User: The site on this Fido domain-containing protein from Candidatus Paceibacterota mixes greasy helical surfaces with charged and polar groups. How can a binder bury the former without stranding the latter away from water? My starting point is a 65-residue minibinder.

Target: MSGLIFLSLEEIIVIHEKMVGVGGGSTGICDITLLHAAIERPKASFAKRALYPTIWLQAAALMQSLVKNHPFIDGNKRTAFFGSMRFLSRNGWLLTATNAAVVTFVLEVETKNLEVTEIAAWLKKNCKLTKNNHPSSPI

Starting binder: MTEEEKEIFEEGLEILKLILRILGDDKNDEKDEKELKEKREAFEEKFGISSFTAIMFVLEQLGLY

Predicted starting complex, target first:
Amino acid sequence: MSGLIFLSLEEIIVIHEKMVGVGGGSTGICDITLLHAAIERPKASFAKRALYPTIWLQAAALMQSLVKNHPFIDGNKRTAFFGSMRFLSRNGWLLTATNAAVVTFVLEVETKNLEVTEIAAWLKKNCKLTKNNHPSSPI
Amino acid sequence: MTEEEKEIFEEGLEILKLILRILGDDKNDEKDEKELKEKREAFEEKFGISSFTAIMFVLEQLGLY
Repeated sequence: MSGLIFLSLEEIIVIHEKMVGVGGGSTGICDITLLHAAIERPKASFAKRALYPTIWLQAAALMQSLVKNHPFIDGNKRTAFFGSMRFLSRNGWLLTATNAAVVTFVLEVETKNLEVTEIAAWLKKNCKLTKNNHPSSPI
Repeated sequence: MTEEEKEIFEEGLEILKLILRILGDDKNDEKDEKELKEKREAFEEKFGISSFTAIMFVLEQLGLY
């Protein structure tokens, strides 16, 4: 792991609770084993080789797993997207896509059963590396 | 926070709430997607900035970024 900052279980739960609090719905974990699996997937290896060797594949693995594993009662798509964006932000990347493109894309992850590589390609195309790390600045 | 920044936060928060509703696990309402399009376009026309920039500002104020 090249010094990347990965999200903890606690951070993902906080994101989930905030996204449900803002957007409505029921908080709660439906399956803690599936939640843990989704959070650990970006770090997965086989035969000492990383399965997700780029930050894009790692963010995509987190997003796909949270959508598909459905570990929360509600807010799985919300948590998947904003969790992945938090991960990218902590590692210096800022999303540049429009809100409409984001909504369409996140819905498609579920409805079109997008593969990790497809999600990673979308994320790479729609993020830019931040200099000076001022994501709150009016751009 | 300036008066304009307060407006951006408040309208950005409304857009975020609508995005989160659309991304709920229940089947989303087509009316919500239409409303999001209208609010995003009005926001961008009014403030001359991306509504995504507003969402990032809101998330920062909420302690998520």

Expert: Each variant can be compared with the parent, the best design so far. All structures and binding effects here are model predictions, so experiments might show something different.

User: What does L20M in the binder do to complex formation?

Expert: Complex formation is predicted to be disfavoured. L20, in the binder's first helix, nestles against target M19, V22, G23, R78 and F82, with a backbone hydrogen bond to R78. Methionine yields no reliable pose, suggesting that greasiness without leucine's shape is insufficient.

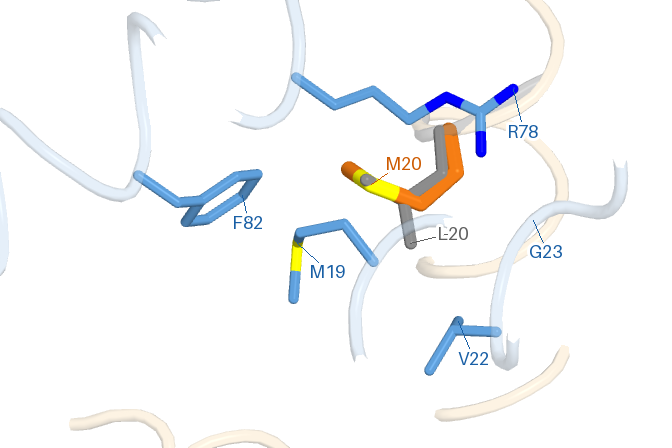
Binder L20M, with the old side chain gray, the new one orange, and target M19, V22, G23, R78 and F82 blue. Throughout, dashed lines are the polar contacts of just the one model drawn; the description keeps to bonds found in a majority of the models.

User: L20W+S51H would impair recognition of the target. True?

Expert: True, predicted recognition is severely impaired, with no dependable pose. Tryptophan may crowd the leucine's site, while histidine replaces a third-helix serine that hydrogen-bonds to target N99. Their effects cannot be separated.

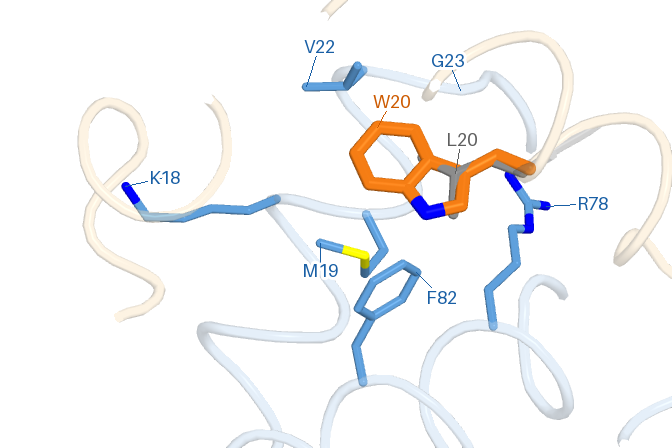
Binder L20W beside target K18, M19, V22, R78 and F82.

User: Is L13G+L36V affinity-enhancing or affinity-reducing?

Expert: It is expected to be reducing. These leucines, in the first and second helices, only graze target V22 and V103 respectively, and neither replacement keeps steady contact. Binder G24 also loses its backbone hydrogen bond to target K77, and binder L64 leaves target M19. The smaller residues may loosen the binder's own fold.

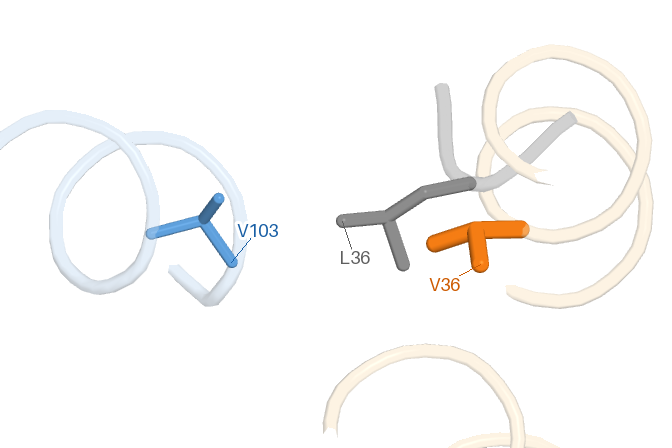
Binder L36V with target V103.

User: Is R21P+L23F+L36Y+L64R a gain-of-binding variant?

Expert: No, it loses heavily in predicted binding. The parent's L23 lies against target V106 and L107, and its L64 against target I15, K18 and M19, but the variant has no convincing placement. Proline could disrupt the first helix, though any of the four might contribute.

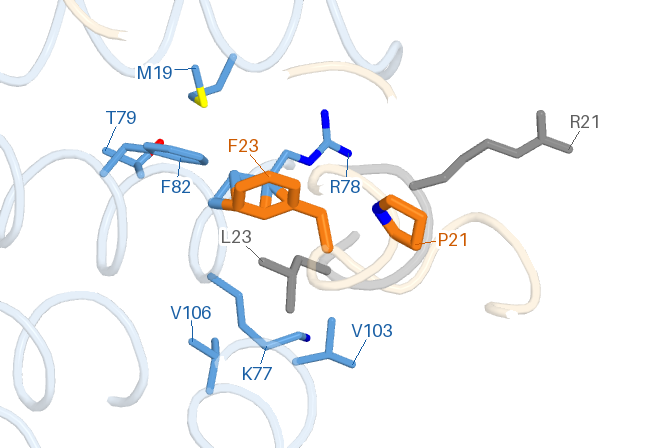
Binder L23F and R21P near target K77, R78, F82, V103 and V106.

User: Would I regret ordering L23M+F52W, binding-wise?

Expert: Not really; predicted binding is about the same. Binder M23 keeps target V106 and trades L107 for R78 and F81. In the third helix, binder W52 adds target F81 and F82 to L95. The extra contacts bring no clear benefit, so the parent stays.

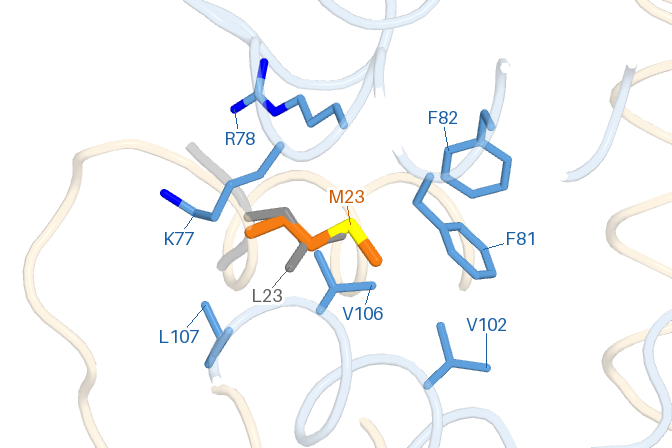
Binder L23M among target R78, F81, V106 and L107.

User: Does L23A make a better or a worse binder?

Expert: A far worse one in the prediction, without a trustworthy pose. Alanine is probably too short to reach from the first helix to target V106 and L107, as leucine does.

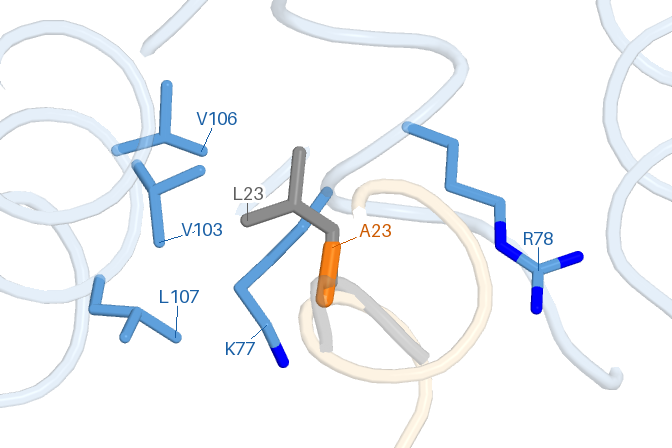
Binder L23A laid onto the parent's pose, near target V103, V106 and L107.

User: How does L20F+R40H affect complex formation?

Expert: It is predicted to be disfavoured. Binder F20 retains leucine's contacts, second-helix H40 still brushes target N99 but not A100, and binder L64 loses target I15. The ring may fit less comfortably, but these small contact changes do not clearly explain the decline.

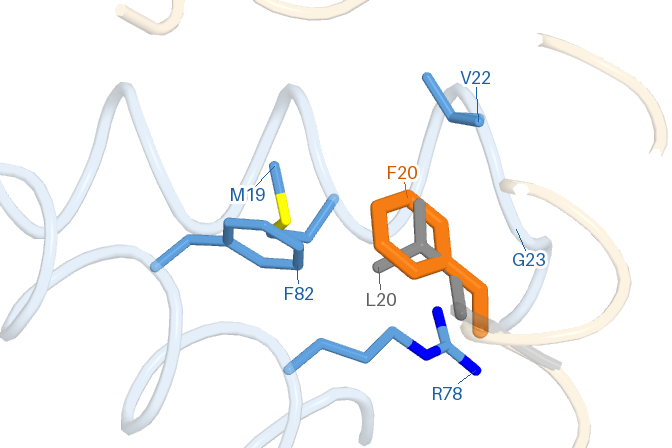
Binder L20F with target M19, V22, G23, R78 and F82.

User: L23F+L36F would impair recognition. True?

Expert: Not true; modelled recognition stays roughly steady. Binder F23 meets target R78, V103 and V106 and makes a backbone hydrogen bond to K77, while binder G24 loses its own. Binder I22 takes over target L107, and binder F36 covers target N99, A100 and V103. The rearrangement is tolerated but not carried forward.

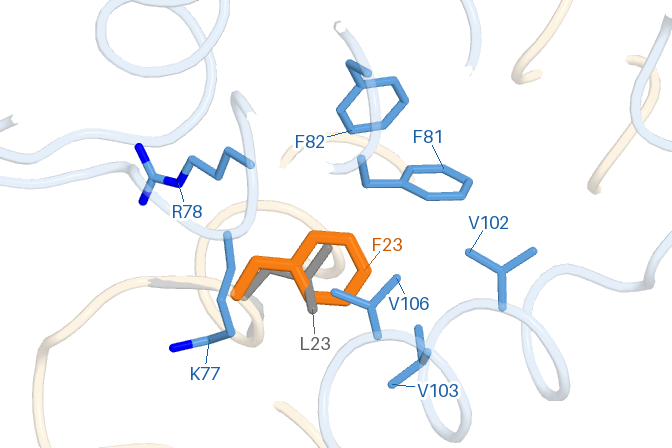
Binder L23F beside target K77, R78, V103 and V106.

User: Is L64I expected to enhance or reduce affinity?

Expert: It is expected to enhance it, and becomes the parent. This loop residue keeps target K18 and M19 but releases I15. Binder L23 gains target R78, binder F52 gains target M85, and binder Y65 hydrogen-bonds to the backbone of target F82, although the bond from binder G24 to target K77 goes. Branching nearer the backbone may let the wider interface settle better.

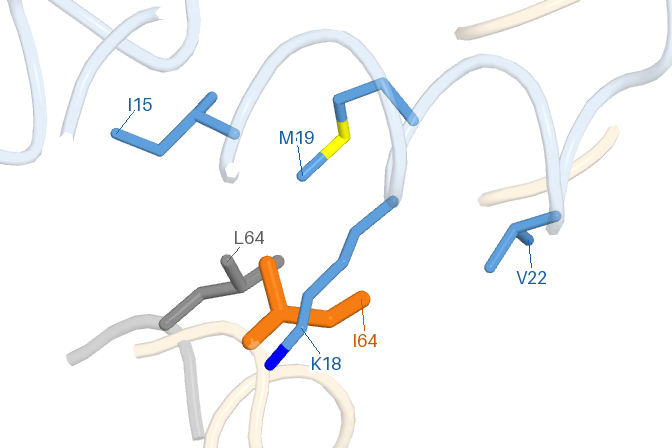
Binder L64I near target I15, K18, M19 and V22.

User: Should F52M+L62M count as a gain-of-binding variant?

Expert: Yes, it gains predicted binding, and both third-helix mutations are kept. Binder M52 holds target N99 but gives up M85 and L95. Binder M62 rests on target V22, which leucine only skims, and makes a backbone hydrogen bond to target K18. Among other gains and losses, binder R40 hydrogen-bonds to target N99. Methionine's flexibility may help here, but neither mutation is isolated.

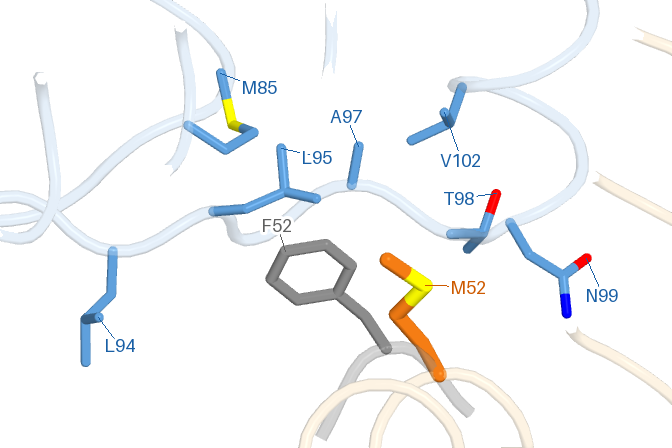
Binder F52M with target M85, L95, N99 and V102.

User: Is K17D+L23N an order I'd regret?

Expert: Probably; computed binding gets much worse, and no reliable complex emerges. The parent's K17 leans on target V22, and its L23 on target V106 and L107. Short polar side chains plausibly cover these greasy surfaces poorly.

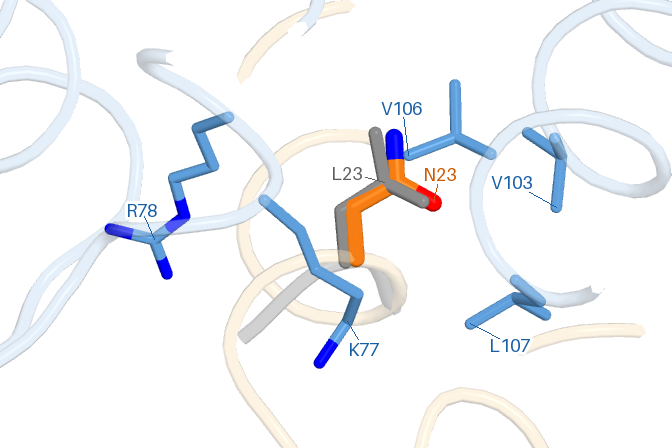
Binder L23N laid onto the parent's pose, beside target R78, V106 and L107.

User: Is the binder better or worse with I19N+L20Y?

Expert: It is predicted to be far worse, with its placement uncertain. Asparagine replaces a first-helix isoleucine that contacts target N99 and V103, while tyrosine brings bulk and a hydroxyl where leucine meets target M19 and F82. Either could spoil hydrophobic packing.

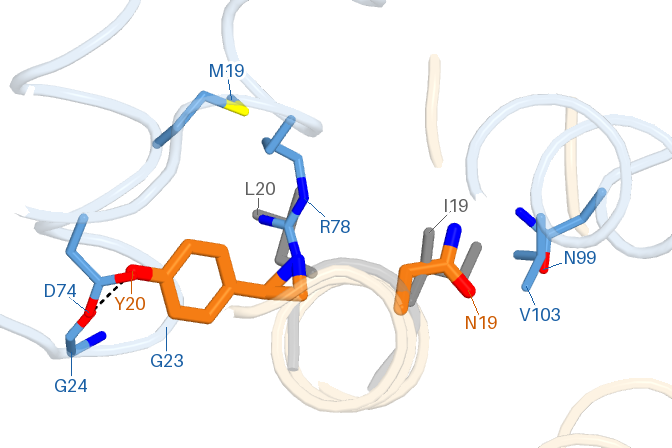
Binder L20Y and I19N with target M19, R78, N99 and V103.

User: Predict the effect of L20H on complex formation.

Expert: It is predicted to be strongly disfavoured, leaving no credible pose. A polar ring seems ill suited to replace leucine among target M19, V22 and F82, where burial could deprive it of hydrogen bonds.

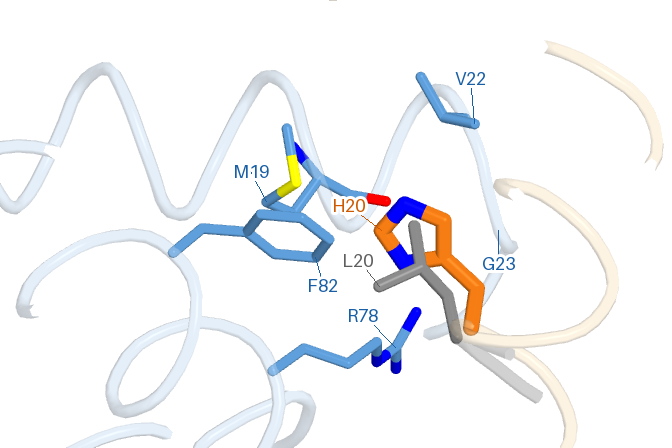
Binder L20H among target M19, V22, G23, R78 and F82.

User: F57W+I64V would impair recognition. True?

Expert: Not true; predicted recognition improves, making this the parent. Third-helix F57 has no steady contact, whereas the larger tryptophan reaches target loop residues S137 and P138, which binder E5 and I8 also engage. Binder V64 keeps target K18, though binder M62 loses target K18 and V22. The new loop contacts may explain the gain, but the credit belongs to the pair.

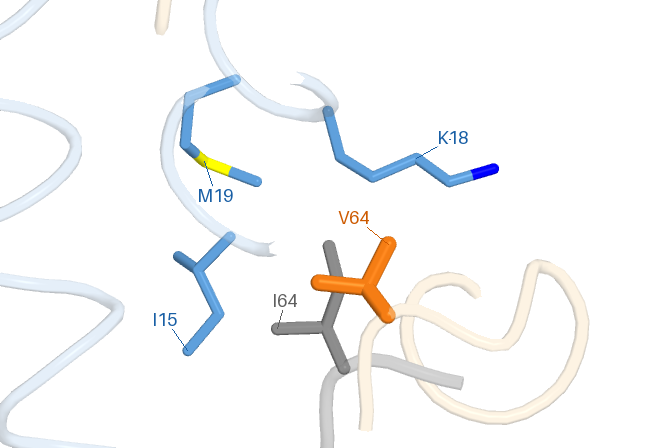
Binder I64V beside target I15, K18 and M19.

User: Is S51A affinity-enhancing or affinity-reducing?

Expert: It is expected to be neither, so serine stays. Alanine cannot form serine's hydrogen bond to target N99, suggesting that bond is dispensable. Binder L36 also leaves target N99, while binder E4 picks up target I139.

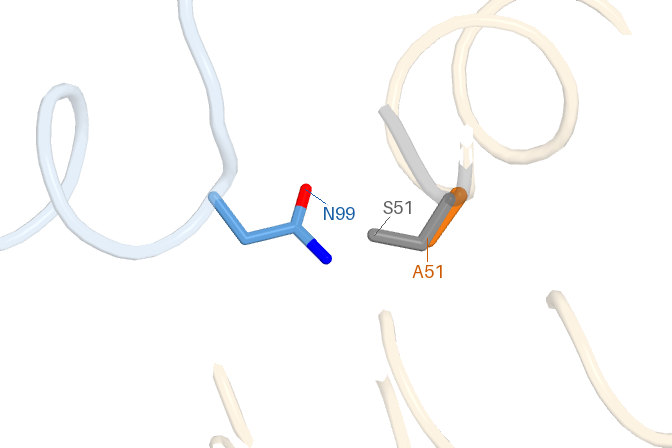
Binder S51A with target N99.

User: Does I55V+Y65L gain binding?

Expert: Yes, it is predicted to, and both carry forward. Third-helix position 55 has no steady target contact either way. At the binder's tail, L65 keeps target M85 but drops R86 and the hydrogen bond to F82's backbone. The benefit may be indirect: binder T53 and M56 gain target P138 and L95 respectively, and binder M62 regains its backbone bond to target K18.

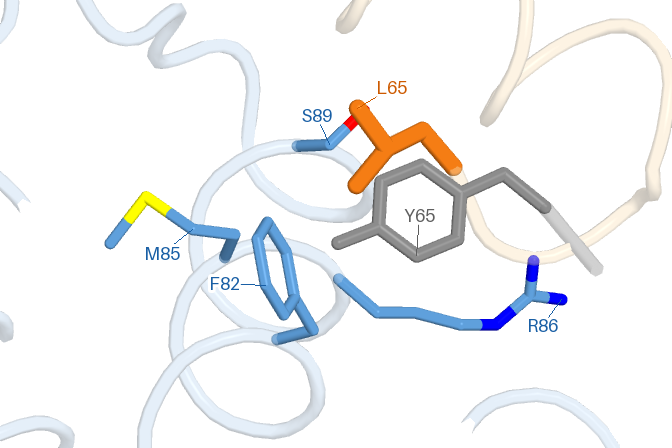
Binder Y65L near target F82, M85, R86 and S89.

User: Would I regret ordering D29R+K37E+R40V+M56L?

Expert: No, it improves predicted binding, and all four are kept. In the binder's second helix, R29 newly reaches target L107, perhaps using its long aliphatic stem, while E37, like the lysine, makes no steady contact. Binder V40 and L56 preserve contact with target N99 and L95 respectively. Binder M52 trades target T98 for V102, and binder W57 adds target S136. No single mutation can claim the gain.

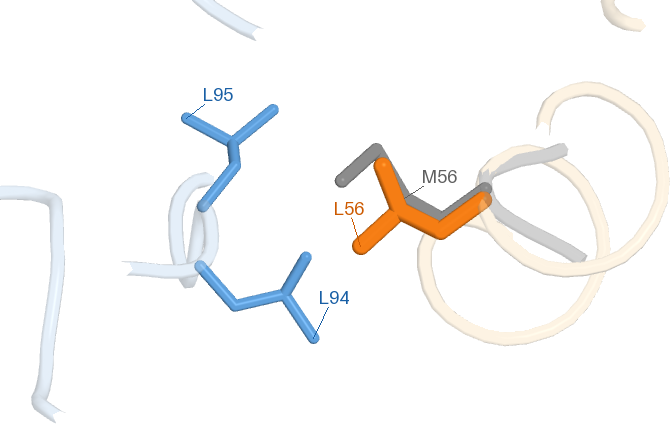
Binder M56L beside target L94 and L95.

User: Which design is best overall?

Expert: That last variant, predicted to bind far better than the start. It carries D29R+K37E+R40V+F52M+I55V+M56L+F57W+L62M+L64V+Y65L.

Final binder: MTEEEKEIFEEGLEILKLILRILGDDKNREKDEKELEEKVEAFEEKFGISSMTAVLWVLEQMGVL

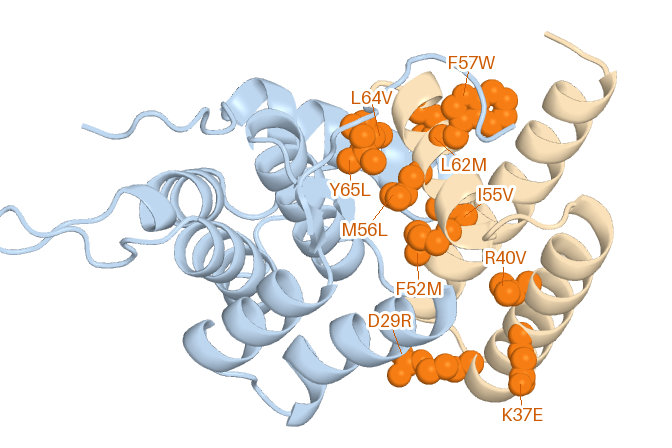
The final complex, with the target pale blue, the binder pale orange, and side chains that differ from the start as orange spheres.

User: What does this target want from a binder?

Expert: The predictions favour leucine at binder position 20, against target M19, V22, R78 and F82; every variant replacing it fares worse. Binder position 23 needs a sizeable hydrophobic side chain near target V106: leucine, or methionine or phenylalanine in the pairs that tolerate them.

Around these anchors, the favoured designs put isoleucine or valine at binder 64 by target K18, methionines at 52 and 62, leucines at 56 and 65, and tryptophan at 57 against the target loop around P138. Of these, only isoleucine at 64 is supported by a single mutation. The predictions argue against rings at binder 20, small or polar residues at 23, and probably glycine or proline within the first helix.